# Mutating a minibinder against actin-related protein 2/3 complex subunit 5

The target is actin-related protein 2/3 complex subunit 5 from Basidiomycota.

Target sequence: MDNFRKIDIDQYDEDVISNEELVEPYPKSPEQALSDAKAKPTEVRTLIGRGDIAGALALILTDYPYGPNVVEAKTVTLQSLLEIVNSTKSSDISAAVKAISLDQRDALMKYLYKGLELGGEGEGINCAVLLGWHERLTEVAGTGCIVRAMSDRRTV

Starting binder sequence: GMEEYYERLRKVGKKIIKAANKGNYKKQAKYADEYVEIMREMIEKGVDLEKLFEFIAEQTHEAFKKILKRGYKPKDKYILIAAAKGPVFLMENN

Structure prediction before any mutation:
């Protein structure tokens, strides 16, 4: 009895839920996304040099490229993120994480896991540094941040 | 039903860590692939995704905490890489 009602509801709800769960494509062309990503490293280095780690993170984590169609932009953005995290003293991480928005914390968690997965392959990937950031971010944002990062379909 | 799948994930997760600690990165990679396949089966069978995400988040966080507690060593990167495959798979396939 419940199976028949569940099947009918699931069929209709699946169509609606699937459409609502679809992430809109990243709104810029691959060329625009790449150009925007390449324009940020100079400002990132300036912000790092001033000690403004939260500002550097906010710059990279706002309107970050996502999805399967902007691979080059995602690569450049990940490299900028890694430069920020590699340049930050361990004692400054908690303050930086506290100063960025909730959405930016969740995005940062996505990048930390992506960097860890790529751990032996990319230049500038230091898993010990990424682990340190993961610990401090989880202390500030809770394990719910990890769950939200995994459920976010905007792939980095 | 899904408790048997979660127990399989726990067992394979332990094998990943054991293989990585022994430096057997070929076995570690095979077990990491098995871990992902178990999750794929769970998703195909309609697992509660929020519950799966919570389980994976806790498993990876526990693994990371153990490494931090004992002190990071350079070859621990292989455990971190393997532990990140589950979360990245879920980010890319939920």
């Amino acid at each position: 009895m419940d199976n028949f009602r569940k099947i009918d509801i699931d069929q209709y709800d699946e169509d609606v839920i699937s459409n609502e769960e679809l992430v809109e494509p990243y709104p810029k062309s691959p060329e625009q996304a790449l150009s925007d990503a390449k324009a940020k490293p100079t400002e990132v280095r300036t912000l790092i040099g001033r000690g403004d780690i939260a500002g550097a993170l906010a710059l990279i984590l706002t309107d970050y490229p996502y999805g399967p169609n902007v691979v080059e932009a995602k690569t450049v953005t990940l490299q900028s993120l890694l430069e920020i995290v590699n340049s930050t003293k361990s004692s400054d991480i908690s303050a930086a994480v506290k100063a960025i928005s909730l959405d930016q914390r969740d995005a940062l968690m996505k990048y930390l896991y992506k960097g860890l997965e790529l751990g032996g392959e990319g230049e500038g990937i230091n898993c010990a540094v990424l682990l340190g950031w993961h610990e401090r971010l989880t202390e500030v944002a809770g394990t719910g941040c990890i769950v939200r990062a995994m459920s976010d379909r905007r792939t980095v | 039903g899904m408790e048997e799948y979660y127990e399989r994930l726990r067992k394979v997760g332990k094998k990943i860590i054991k293989a990585a600690n022994k430096g057997n990165y070929k076995k570690q990679a095979k077990y990491a692939d098995e871990y992902v396949e178990i999750m794929r089966e769970m998703i195909e069978k309609g697992v509660d995704l929020e519950k799966l995400f919570e389980f994976i988040a806790e498993q990876t966080h526990e693994a990371f905490k153990k490494i931090l507690k004992r002190g990071y060593k350079p070859k621990d990167k292989y455990i971190l890489i393997a532990a990140a495959k589950g979360p990245v798979f879920l980010m890319e396939n939920n």

All structures and binding effects here are computational predictions, and none was measured experimentally.

## Round 1: p.Ile81Pro

Binder Ile81, in helix 4, rests against target Gly119. With p.Ile81Pro, predicted binding weakens, so the starting design remains the baseline.

The proline touches target Glu117 instead, and binder Thr60, Lys77 and Leu90 each lose a contact. Proline cannot donate a backbone hydrogen bond, so it probably distorts this helix.

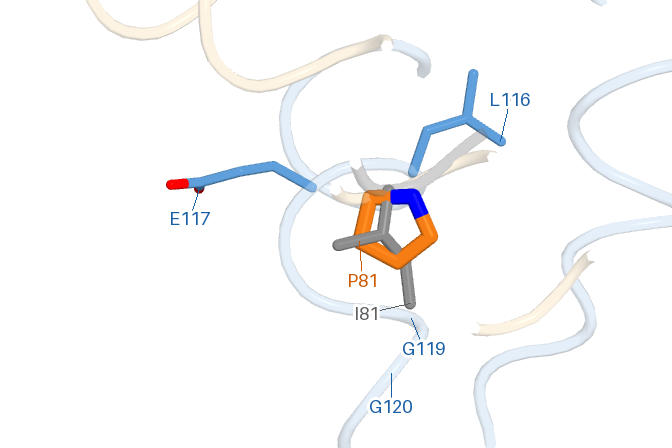
Close-up of p.Ile81Pro with target Leu116, Glu117, Gly119 and Gly120, showing the old side chain in gray, the new in orange and the target in blue. In every panel, a dashed line is a polar contact in that particular model; the text goes by what most predictions agree on, which may be fewer bonds.

## Round 2: p.Gln59Leu

Binder Gln59, in helix 3, makes no lasting contact with the target. The predicted effect of p.Gln59Leu is favorable, and this variant becomes the baseline.

Leu59 does not reach the target either, but binder Glu58 gains a hydrogen bond to target Thr143, and binder Thr60 trades its hydrogen bond to target Tyr113 for packing. Leucine suits helices and may steady this one, an indirect effect.

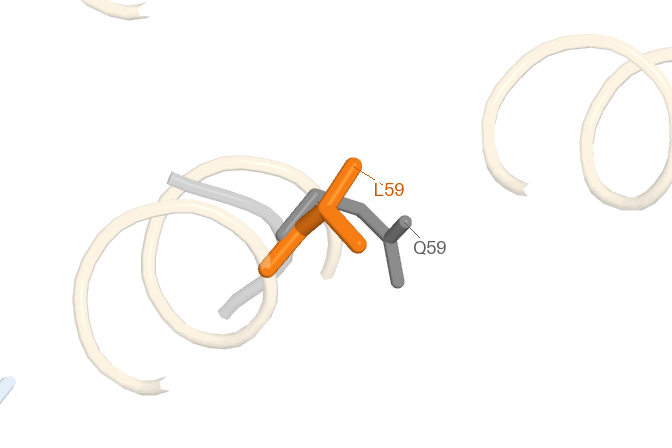
Close-up of p.Gln59Leu, with no target residue near enough to draw.

## Round 3: p.Glu54Ile + p.Ile56Leu

In helix 3, binder Glu54 grazes target Val147, and binder Ile56 lies against target Met150. In the p.Glu54Ile + p.Ile56Leu variant, the modelled bond with the target is weaker than in the baseline, and both mutations are dropped.

Ile54 now packs against Val147 and Leu56 still meets Met150, but binder Leu90 loses Met150. Packing around that methionine may be disturbed, though neither mutation can be singled out.

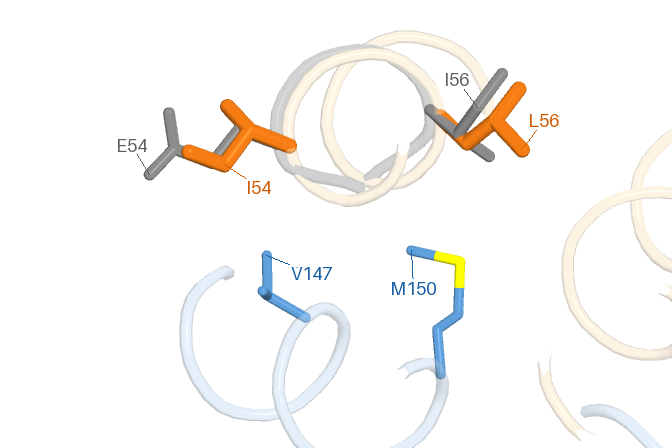
Close-up of p.Glu54Ile + p.Ile56Leu with target Val147 and Met150.

## Round 4: p.Val47Ala

The binder is altered by p.Val47Ala, at a loop position with no stable target contact. Its predicted grip stays about the same, and the baseline keeps valine.

Alanine also stays clear of the target, which probably explains why trimming this side chain matters little.

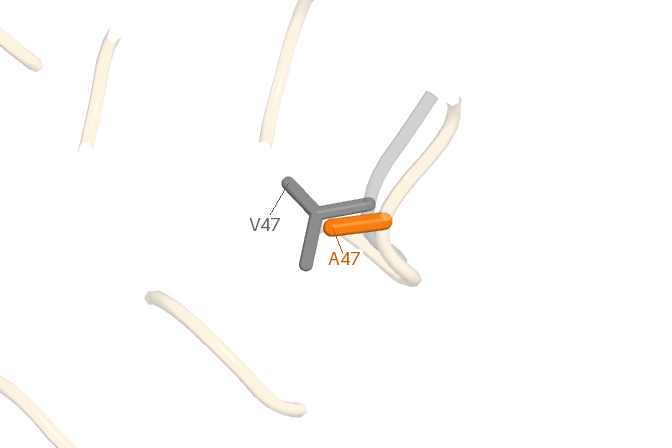
Close-up of p.Val47Ala, with no target residue within drawing range.

## Round 5: p.Met91Leu

Binder Met91, in helix 4, nestles among target Lys110, Tyr113, Ala149 and Met150. With p.Met91Leu, computed binding weakens sharply, so methionine stays.

Leucine retains only Met150 from that group and picks up target Asp152. Although both side chains are hydrophobic, the shorter, branched leucine probably cannot follow flexible methionine into this site.

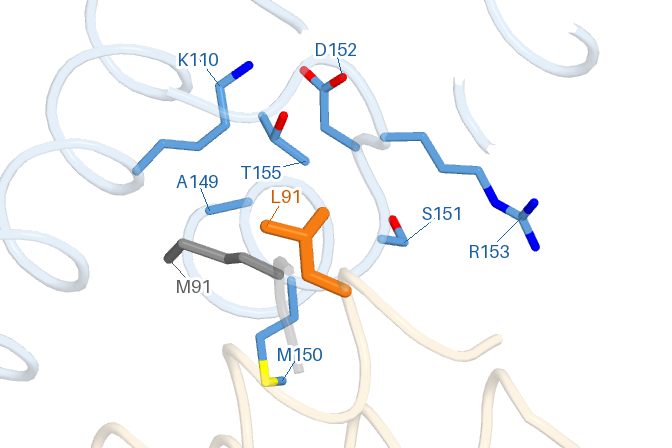
Close-up of p.Met91Leu with target Lys110, Ala149, Met150, Ser151, Asp152, Arg153 and Thr155.

## Round 6: p.Ile56Thr

Binder Ile56 contacts target Met150 from helix 3. For p.Ile56Thr, the prediction is unfavorable, and the baseline stands.

Threonine still touches Met150, but the hydrogen bond from binder Glu58 to target Thr143 disappears. A smaller, polar side chain likely covers methionine less well. Since the Leu56 variant also fell behind, albeit with a second mutation, shape may matter alongside hydrophobicity.

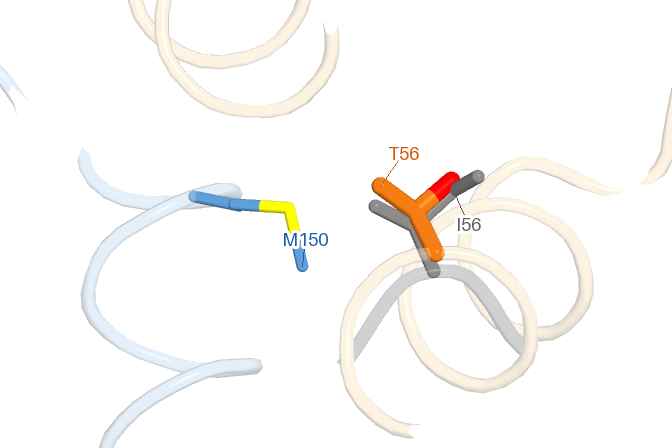
Close-up of p.Ile56Thr with target Met150.

## Round 7: p.Gln28Asn + p.Pro87Val

Binder Gln28, in helix 2, has no persistent target contact, while Pro87, in helix 4, meets target Tyr113 and Met150. In the p.Gln28Asn + p.Pro87Val variant, the predicted bond is stronger than in the baseline, and both mutations are carried forward.

Asn28 remains off the interface, and Val87 keeps both of proline's partners. Binder Val88 gains target Lys114, while binder Met91 loses Tyr113. Replacing proline may regularize the helix while preserving hydrophobic contact, but the paired test leaves the credit unassigned.

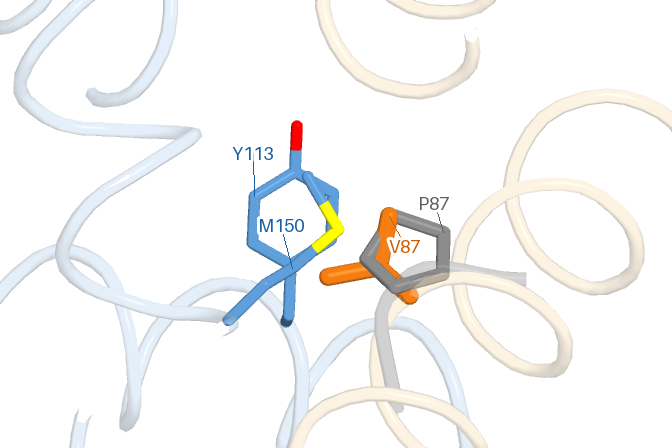
Close-up of p.Pro87Val with target Tyr113 and Met150.

## Round 8: p.Leu68Val + p.Lys77Glu

The binder is altered by p.Leu68Val + p.Lys77Glu. Leu68, in helix 3, touches target Leu131 and Glu135, and Lys77, in helix 4, touches target Cys127. The modelled grip is essentially unchanged, and neither mutation is kept.

Both replacements retain the same partners. Cys127 is normally uncharged, which may explain why reversing a charge beside it is tolerated.

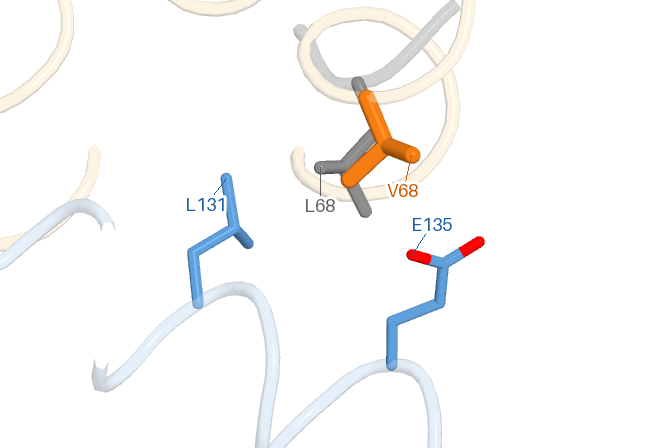
Close-up of p.Leu68Val with target Leu131 and Glu135.

## Round 9: p.Asn28Ser + p.Phe53Lys

Binder Asn28 lies off the interface, whereas Phe53, in helix 3, leans on target Met150 and Ser151. With p.Asn28Ser + p.Phe53Lys, predicted binding holds steady, and the baseline is retained.

Ser28 makes no stable contact. Lys53 packs against Met150 and hydrogen-bonds to Ser151, while binder Ile56 loses Met150. Lysine's hydrocarbon stem may stand in for part of the ring.

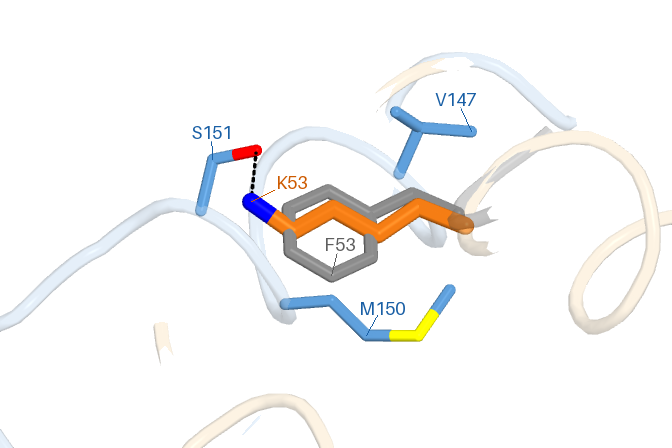
Close-up of p.Phe53Lys with target Val147, Met150 and Ser151.

## Round 10: p.Leu90Trp

Binder Leu90, in helix 4, sits against target Met150. The computed effect of p.Leu90Trp is unfavorable, so leucine remains.

Tryptophan only brushes Met150, and the binder's terminal Asn94 loses hydrogen bonds to the Met150 backbone and target Arg153. The bulky ring probably fits poorly and displaces the end of the chain.

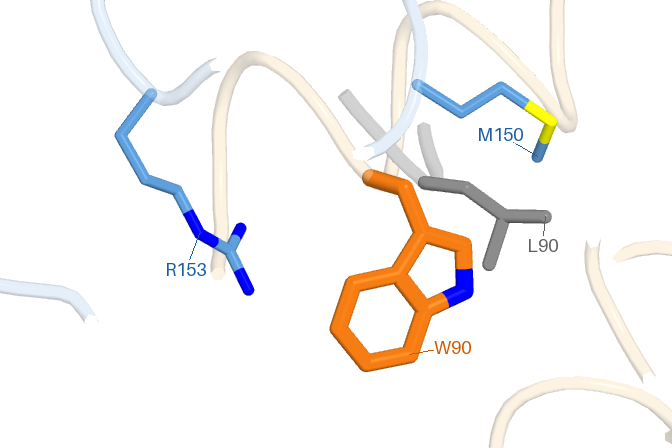
Close-up of p.Leu90Trp with target Met150 and Arg153.

## Round 11: p.Phe53Leu + p.Val87Ile

Binder Phe53 touches target Met150 and Ser151, and binder Val87 touches target Tyr113 and Met150. In the p.Phe53Leu + p.Val87Ile variant, the expected bond is about as strong as in the baseline, which stays in place.

Both new residues keep those contacts, although binder Ile56 loses Met150. As in round 9, position 53 seems not to need a ring, and position 87 appears to have room for an extra carbon.

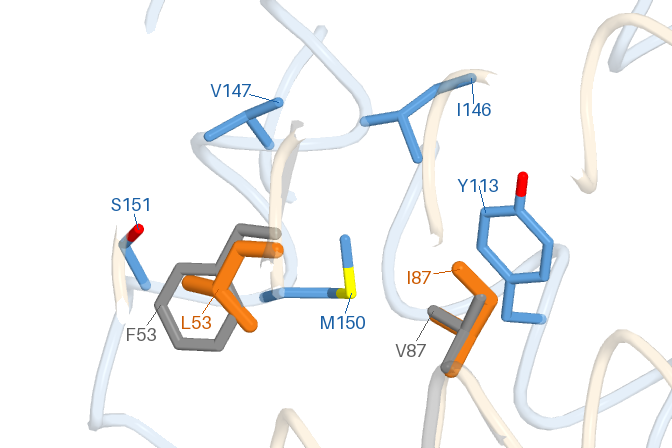
Close-up of p.Phe53Leu + p.Val87Ile with target Tyr113, Ile146, Val147, Met150 and Ser151.

## Round 12: p.His61Thr

The binder is altered by p.His61Thr in helix 3, where histidine rests on target Thr138 and Thr143. Its predicted grip hardly changes, and histidine is kept.

Threonine only skims those residues and target His134 and Ile146. Close packing here apparently contributes little.

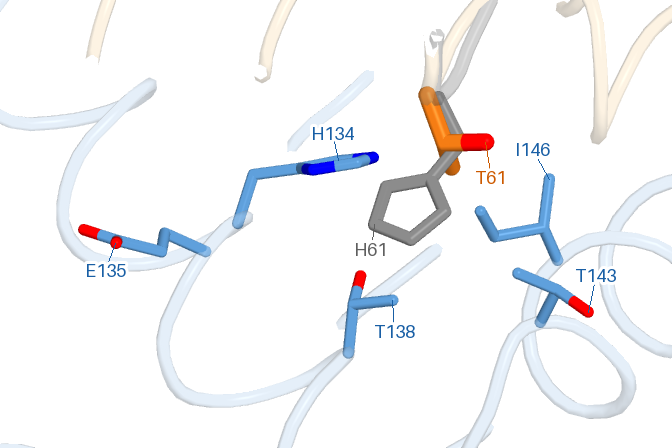
Close-up of p.His61Thr with target His134, Glu135, Thr138, Thr143 and Ile146.

## Round 13: p.Glu54Lys

Binder Glu54 makes glancing contact with target Val147. With p.Glu54Lys, modelled binding holds steady, and the baseline is unchanged.

Lysine touches Val147 just as lightly, and neither charge has a salt-bridge partner on the target. Since added packing from Ile54 did not rescue the round 3 pair, this position looks peripheral.

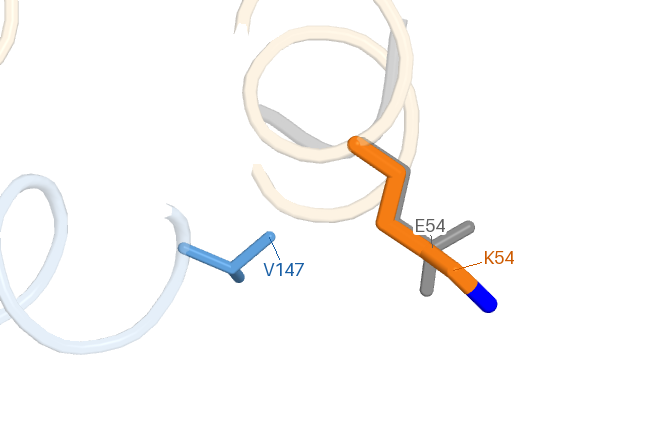
Close-up of p.Glu54Lys with target Val147.

## Round 14: p.Val88Arg

Binder Val88, in helix 4, contacts target Tyr113, Lys114 and Glu117. For p.Val88Arg, the prediction is no appreciable effect, so valine stays.

Arginine keeps all three contacts and forms a salt bridge with Glu117. However, it puts positive charge beside Lys114, whose salt bridge with binder Glu92 is lost. The gain and the costs plausibly cancel.

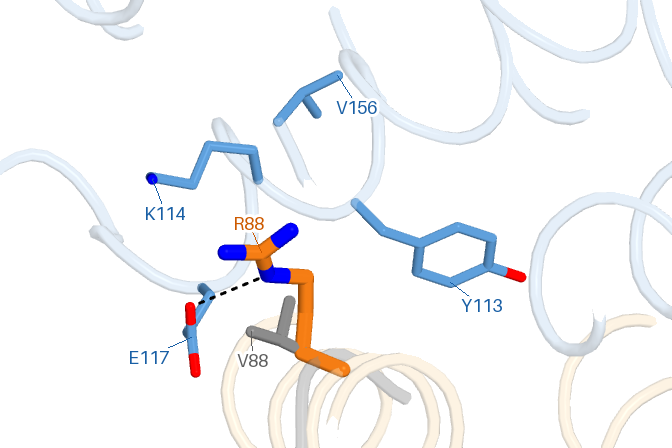
Close-up of p.Val88Arg with target Tyr113, Lys114, Glu117 and Val156.

## Round 15: p.Leu80Ile

Binder Leu80, in helix 4, lies against target Leu116, Cys127 and Leu131. In the p.Leu80Ile variant, the computed bond roughly matches the baseline's, and the mutation is not adopted.

Isoleucine keeps both target leucines but lets go of Cys127, which binder Tyr72 now touches. Either isomer seems able to cover this hydrophobic patch.

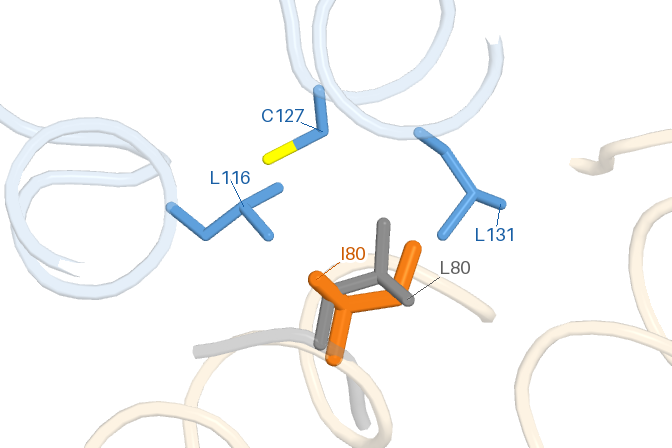
Close-up of p.Leu80Ile with target Leu116, Cys127 and Leu131.

## The final design

The best design is the round 7 baseline, carrying p.Gln28Asn + p.Gln59Leu + p.Pro87Val. It is predicted to bind far better than the starting design, with a confidently modelled interface.

Final binder sequence: GMEEYYERLRKVGKKIIKAANKGNYKKNAKYADEYVEIMREMIEKGVDLEKLFEFIAELTHEAFKKILKRGYKPKDKYILIAAAKGVVFLMENN

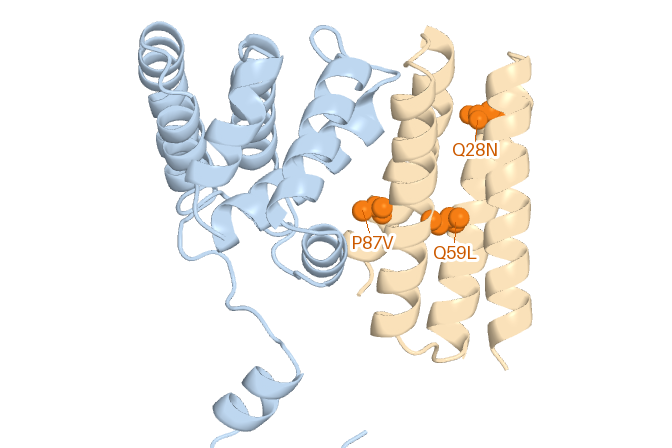
The final complex, with the target in pale blue, the binder in pale orange and side chains that differ from the start as orange spheres.

## What this target wants from a binder

The predictions favor well-fitted hydrophobic side chains around target Met150 and Tyr113, supplied by binder helices 3 and 4. Flexible methionine is strongly preferred to leucine at binder position 91. Isoleucine suits position 56, leucine suits 90, and valine or isoleucine suits 87. Away from direct contact, Leu59 is also favored.

A second patch, around target Leu116 and Leu131, is covered by binder Phe64, which is untested, and by aliphatic residues at 68 and 80. The final model also retains a salt bridge from binder Glu92 to target Lys114 and hydrogen bonds from binder Asn94 to target Met150 and Arg153. Binder positions 47, 53, 54, 61, 77 and 88 tolerate at least one alternative, without a predicted gain.

The predictions argue against proline at binder position 81, polar threonine at 56, bulky tryptophan at 90 and, above all, leucine at 91. A new salt bridge is not expected to help when it displaces an existing one and brings like charges together.